# Substitutions in a minibinder against RelE/StbE

The target is the bacterial mRNA interferase RelE/StbE.

Target sequence: MVWKIEFQATAIKQLKKMGNSESARIRDFLHSRVKPLENPRQLGAALQGARFEHLWRYKVGDYRIICDIQDRKLVVLVIEIGHRREVYR

Starting binder sequence: HLSPEQRRRYEAEPEDERGEGQTTEEDQRVDHALYDRSLANATAAAGGPVSPAGLRRFFRSTPLYSIL

Modelled complex:
Amino acid sequence: MVWKIEFQATAIKQLKKMGNSESARIRDFLHSRVKPLENPRQLGAALQGARFEHLWRYKVGDYRIICDIQDRKLVVLVIEIGHRREVYR
Amino acid sequence: HLSPEQRRRYEAEPEDERGEGQTTEEDQRVDHALYDRSLANATAAAGGPVSPAGLRRFFRSTPLYSIL
Repeated sequence: MVWKIEFQATAIKQLKKMGNSESARIRDFLHSRVKPLENPRQLGAALQGARFEHLWRYKVGDYRIICDIQDRKLVVLVIEIGHRREVYR
Repeated sequence: HLSPEQRRRYEAEPEDERGEGQTTEEDQRVDHALYDRSLANATAAAGGPVSPAGLRRFFRSTPLYSIL
């Protein structure tokens, strides 16, 4: 199976906001570790909670990458990227 | 610019482990907060509150960039 990594506009803004090395690390992870998997759920974990059906999370250092895994389209859609400390005030 | 040795120390923290059940309570709170941030963005774009179904439609119908 050949999966595609796609980014929602919000995720693109997050990548542009972070430093180049951090952005590169995240993009390399998605392309080198996630994209080649036969099943992208072989890494990361499902978001816990009934309202998060089919949402998936990967961790890269302190960053979290929230994805909507679309099995019918073979797409891993990145919908949000954030640092663990950004979500605290 | 981390050395390989420093990367191994960083990797002592759980990073991209296989399988369910690897989510700590902190991870769950962070995951939920990030999702809530996405919901706030969708709400602003729609000009008002968005149902769960509307949120999924927003993620899939909003302009996407296929970079990478």

Every structure and binding outcome described here is computed rather than measured.

## Round 1: E13L and N41R

Predicted binding improves after E13L and N41R. The starting binder cannot be placed reliably on the target, so there are no earlier contacts to compare. Binder Leu13, in a loop, now rests against target Arg33 and Leu43. Binder Arg41, in helix 3, forms a salt bridge with target Glu80 and hydrogen bonds to Thr10 and the Ile79 backbone. Either substitution could explain the gain, and the variant carrying both becomes the parent sequence.

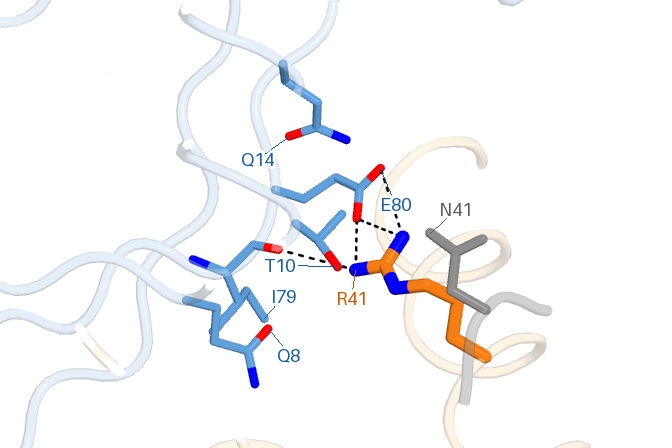
N41R beside target Thr10, Ile79 and Glu80, with the old side chain gray, the new one orange and target residues blue. Here and below, any dashes link polar atoms that lie close in one sampled model; the discussion ignores those that don't recur across predictions.

## Round 2: E20Q and L64S

With E20Q and L64S, the binder is predicted to outperform the parent sequence by a wide margin. Binder Glu20 only grazes target Gly44 and Ala45, whereas Gln20 lies against target Phe29 and Lys59 and makes backbone-mediated hydrogen bonds with Arg57 and Lys59. Binder position 64 trades packing against target Gln8 and Leu77 for a hydrogen bond to Glu6. Binder Gly19 and Gln22 also gain backbone hydrogen bonds to target Lys59, suggesting a closer fit along that strand. Both substitutions are kept.

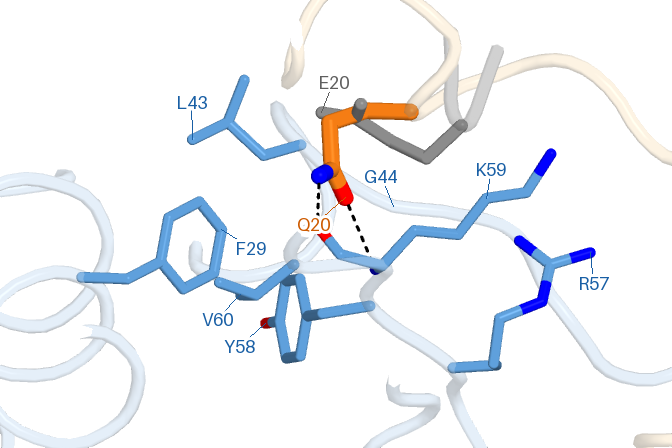
E20Q beside target Phe29, Arg57 and Lys59.

## Round 3: R29F and L34K

Modelling places R29F with L34K far below the parent sequence, which is retained. Binder Arg29 has no consistent target contact, but Leu34 nestles against target Arg64, Ile66, Glu80 and Gly82. The variant has no reliable pose to inspect. One plausible cause is that lysine brings a positive charge against the target's hydrophobic Ile66 and like-charged Arg64.

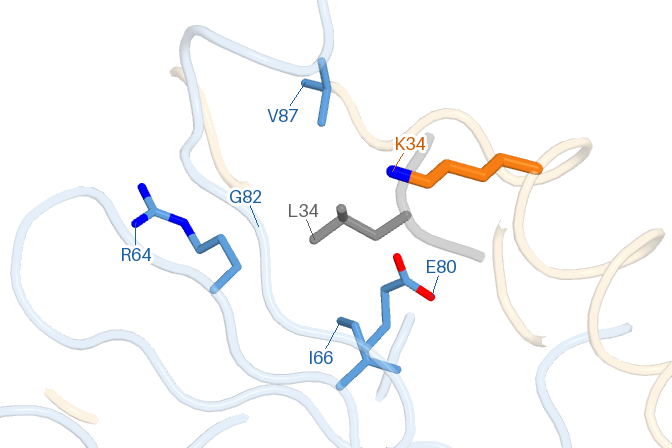
L34K, overlaid on the parent's pose, beside target Arg64, Ile66 and Glu80.

## Round 4: S38I

Computed binding improves after S38I, which is carried forward. In binder helix 3, Ser38 hydrogen bonds to target Glu80, whereas Ile38 packs against the target's strand residues Ile66, Ile79 and Glu80. Covering this largely hydrophobic patch appears to be worth more than the hydrogen bond.

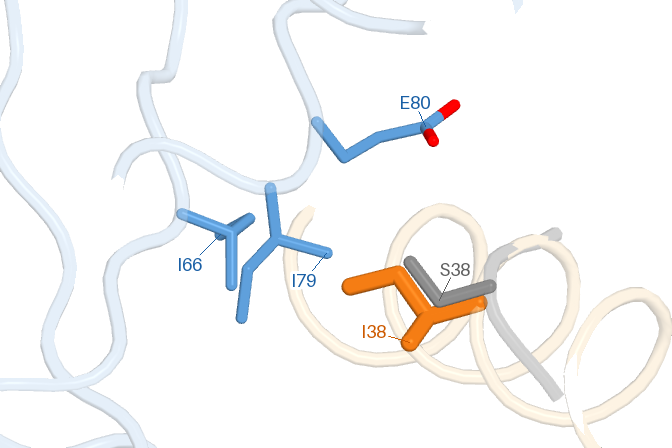
S38I beside target Ile66, Ile79 and Glu80.

## Round 5: Q20W and Y35Q

The binder with Q20W and Y35Q is expected to underperform the parent sequence, so neither is kept. Binder Trp20 loses the glutamine's hold on target Phe29 and Lys59 and merely brushes Gln42 and Gly44. The neighbouring backbone hydrogen bonds to target Lys59 also disappear, perhaps because the bulky ring displaces the loop. Binder Gln35 keeps target Phe52 but exchanges Leu55 for Leu47 and a hydrogen bond to the Gln48 backbone.

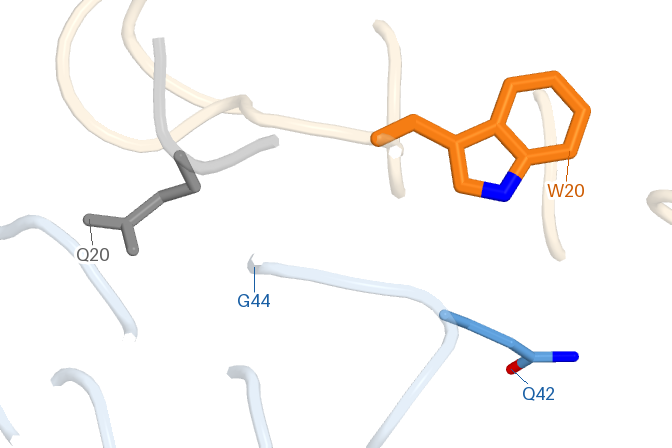
Q20W beside target Gln42 and Gly44, with the old binder overlaid on the new pose.

## Round 6: L13Y and F59I

Prediction puts L13Y with F59I above the parent sequence, and both are adopted. Binder Leu13 has no persistent contact by this stage, and Tyr13 only skims target Asp28. In binder helix 4, Ile59 keeps the phenylalanine's packing against target Asp68 and Ile79, loses Leu55 and gains a backbone hydrogen bond to Gln8. The smaller side chain may let the backbone settle closer, although its effect is not isolated.

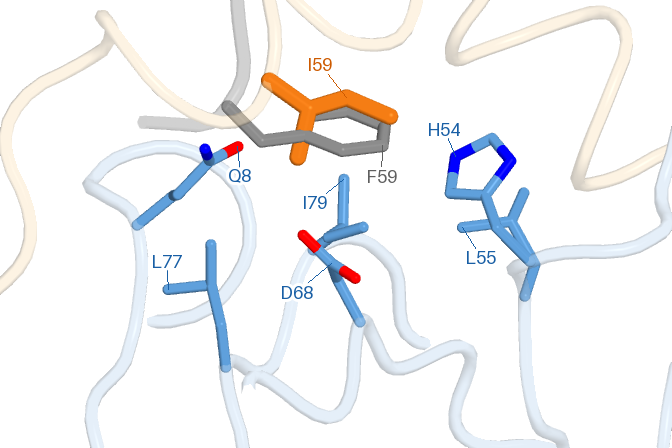
F59I beside target Gln8, Leu55, Asp68 and Ile79.

## Round 7: D16E and E17D

Predicted binding remains comparable after D16E and E17D, and the parent sequence stands. These helix 2 positions in the binder keep their salt bridges to target Arg25 and Arg33, respectively. Their packing shifts, but side-chain length seems to matter little here.

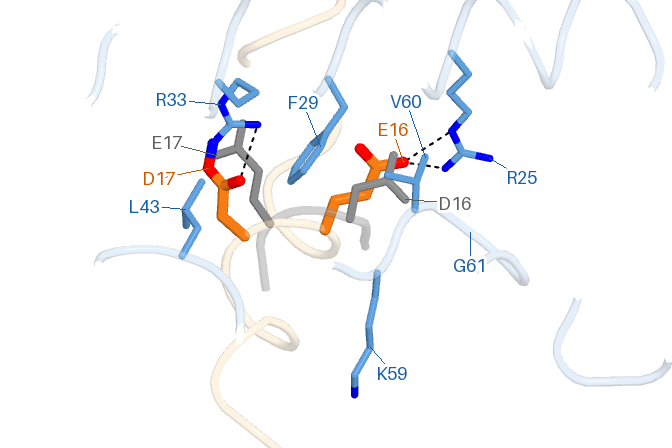
D16E and E17D beside target Arg25, Arg33, Leu43 and Val60.

## Round 8: R37L and R56K

With R37L and R56K, the modelled binder performs like the parent sequence, which stays in place. Binder Leu37 leans on target Glu80 as arginine does, and binder position 56 remains at the fringe of target His54. Neither arginine forms a salt bridge with the target, which may explain the tolerance.

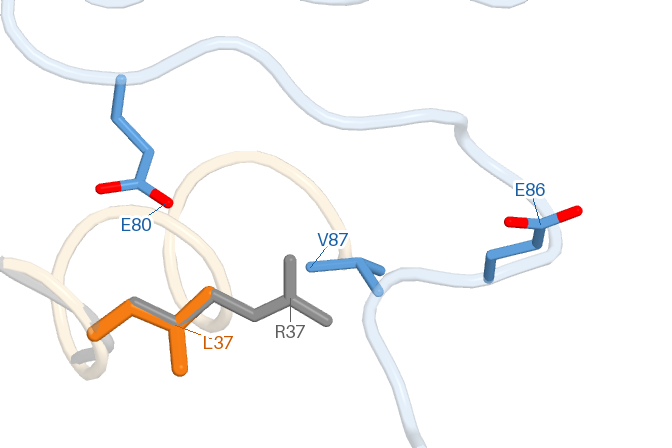
R37L beside target Glu80, Glu86 and Val87.

## Round 9: Y35D and I59S

Y35D with I59S falls far below the parent sequence in the predictions and is set aside. Binder Tyr35 normally lies against target Arg51, Phe52 and Leu55, and binder Ile59 against target Asp68 and Ile79. The variant cannot be positioned with confidence. Small polar replacements probably remove too much nonpolar surface at one or both sites.

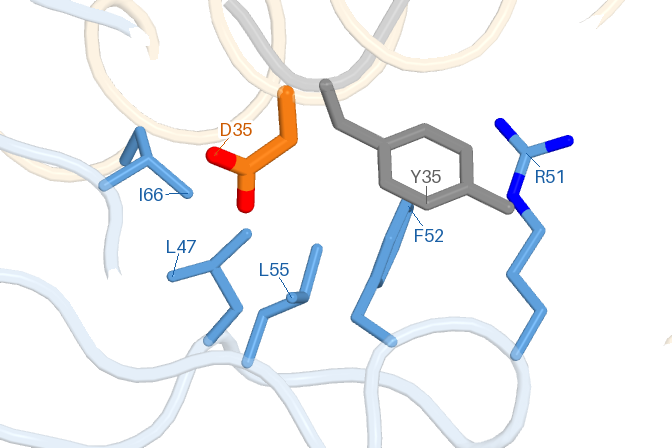
Y35D, overlaid on the parent's pose, beside target Arg51, Phe52 and Leu55.

## Round 10: I59R and R60L

Modelled binding deteriorates sharply after I59R and R60L, and both are dropped. The salt bridge to target Asp68 passes from binder Arg60 to Arg59, while binder Leu60 scarcely reaches target Gln70. The charge now lies beside the target's hydrophobic Leu55 and Ile79, where shedding water may cost more than the bridge repays.

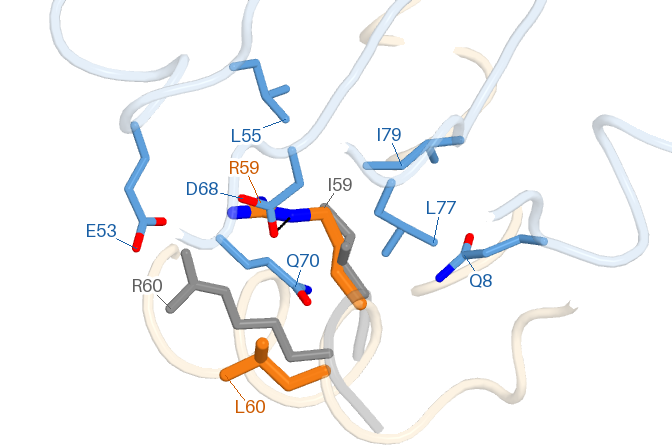
I59R and R60L beside target Leu55, Asp68, Gln70 and Ile79.

## Round 11: I38S and Y65V

The binder carrying I38S and Y65V is predicted to underperform the parent sequence badly and is discarded. Binder Ser38 regains its hydrogen bond to target Glu80 but gives up packing against Ile66 and Ile79. Binder Val65, like tyrosine, pairs with the backbone of target Phe7 and touches Ile12. Round 4 points to position 38 as a likely cause, though Y65V may add to the loss.

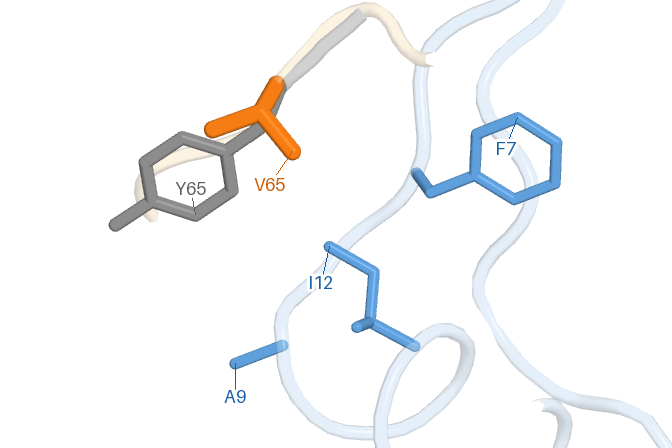
Y65V beside target Phe7, Ala9 and Ile12.

## Round 12: D27L and Q28F

Computation ranks D27L with Q28F far below the parent sequence, which is retained. Binder Asp27 forms salt bridges with target Lys59 and Arg64, whereas leucine only packs against Lys59. Binder Phe28 cannot make the glutamine's hydrogen bond to target Gln48. This polar, positively charged patch appears poorly suited to hydrophobic partners.

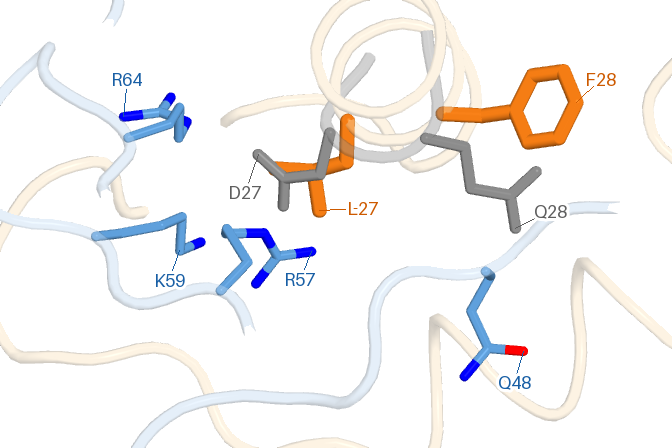
D27L and Q28F beside target Gln48, Lys59 and Arg64.

## Round 13: T23Q and L34Y

Predicted binding deteriorates greatly after T23Q and L34Y, so neither is adopted. Binder Gln23 exchanges the threonine's hydrogen bond to target Arg57 for one to the Ala46 backbone. Binder Tyr34 keeps most of the leucine's neighbours and bonds to the backbone of target His83, but loses Arg64. Binder Val30 also loses target Arg64, and binder Arg41 its bond to target Thr10, suggesting that helix 3 shifts.

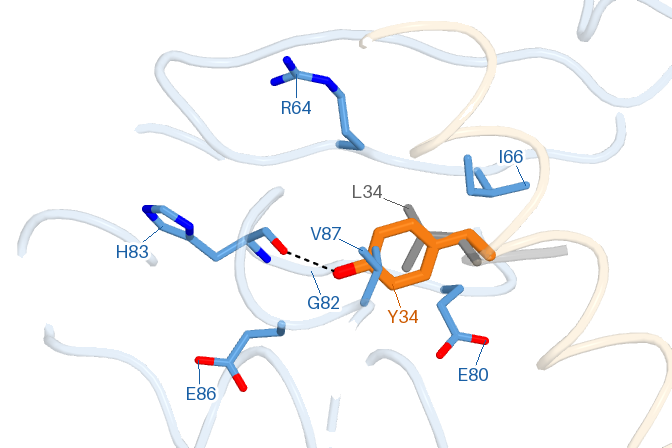
L34Y beside target Arg64, Ile66, His83 and Val87.

## Round 14: D16S

With D16S, the binder is expected to perform like the parent sequence, which is unchanged. Binder Asp16 forms a salt bridge with target Arg25, touches Val60 and hydrogen bonds to the Gly61 backbone. Serine keeps none of these contacts, so they apparently contribute little overall.

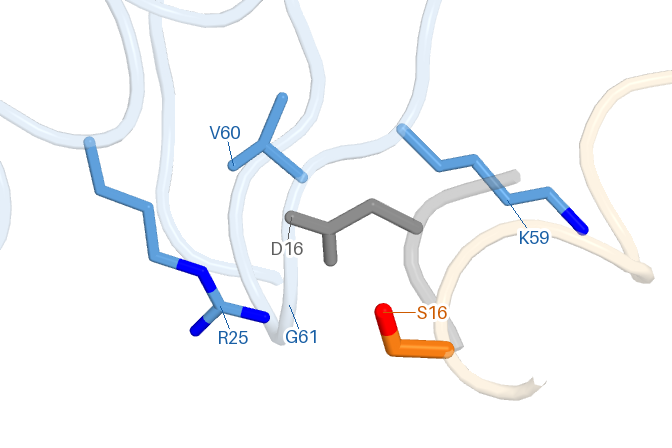
D16S beside target Arg25, Val60 and Gly61.

## Round 15: V30N and I59W

Modelling puts V30N with I59W far below the parent sequence, and the pair is dropped. Binder Asn30 keeps the valine's contacts with target Arg84 and Val87 but loses Arg64. Binder Trp59 retains the isoleucine's contacts and adds target Leu55 and a hydrogen bond to Asp68. The contacts alone do not explain so large a loss, though polarity at position 30 or bulk at 59 may contribute.

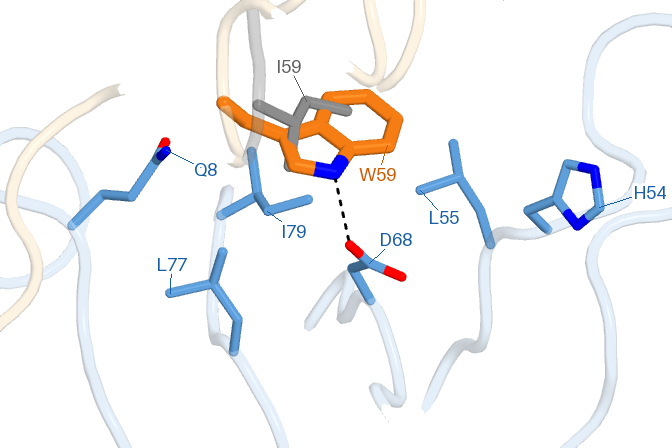
I59W beside target Gln8, Leu55, Asp68 and Ile79.

## Round 16: D16Y

Computed binding remains comparable after D16Y, and the parent sequence is retained. Binder Tyr16 abandons the aspartate's contacts with target Arg25, Val60 and Gly61 to rest on Arg33, which loses its salt bridge to binder Glu17. As in rounds 7 and 14, position 16 appears permissive.

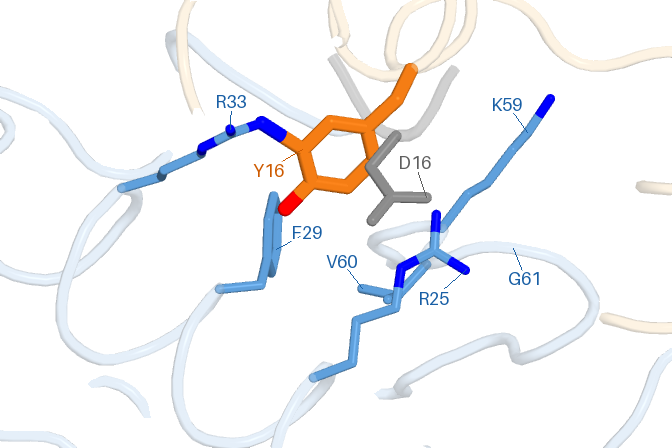
D16Y beside target Arg25, Arg33 and Val60.

## The resulting design

The best design is the round 6 variant, predicted to bind far better than the start. It carries E13Y, E20Q, S38I, N41R, F59I and L64S.

Final sequence: HLSPEQRRRYEAYPEDERGQGQTTEEDQRVDHALYDRILARATAAAGGPVSPAGLRRFIRSTPSYSIL

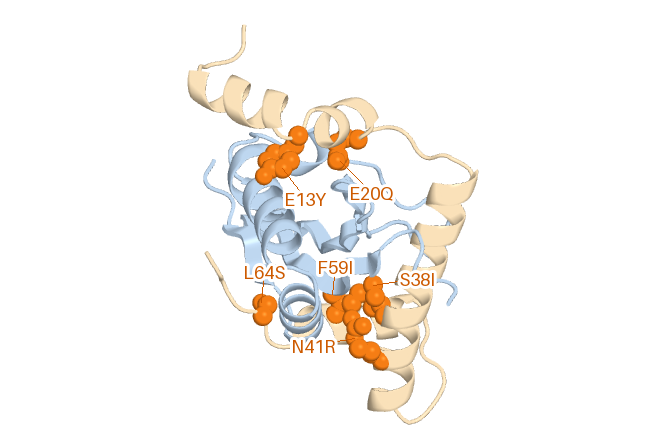
The final complex, with the target pale blue, the binder pale orange and side chains that differ from the start as orange spheres.

## What the predictions favor

Binder helix 3 carries the core of the modelled interface. The predictions favor aliphatic Leu34 and Ile38 over the target surface around Ile66, flanked by binder Val30 near target Val87 and aromatic Tyr35 against target Phe52 and Leu55. Of these, only Ile38 is supported by a single substitution.

Around this core, the predictions favor complementary charges: binder Asp27 against target Lys59 and Arg64, binder Arg41 against target Glu80, and binder Arg60 against target Asp68. Neutral hydrogen-bonding side chains appear to suit binder positions 20, 23, 28 and 64, and a compact hydrophobic one suits position 59. Binder position 16 tolerates varied chemistry despite its contacts.

The predictions disfavor serine at binder position 38. On the evidence of paired substitutions, they also disfavor charge or extra bulk at 34, short polar residues at 30 and 35, tryptophan at 20, hydrophobic residues at 27 and 28, and serine, arginine or tryptophan at 59.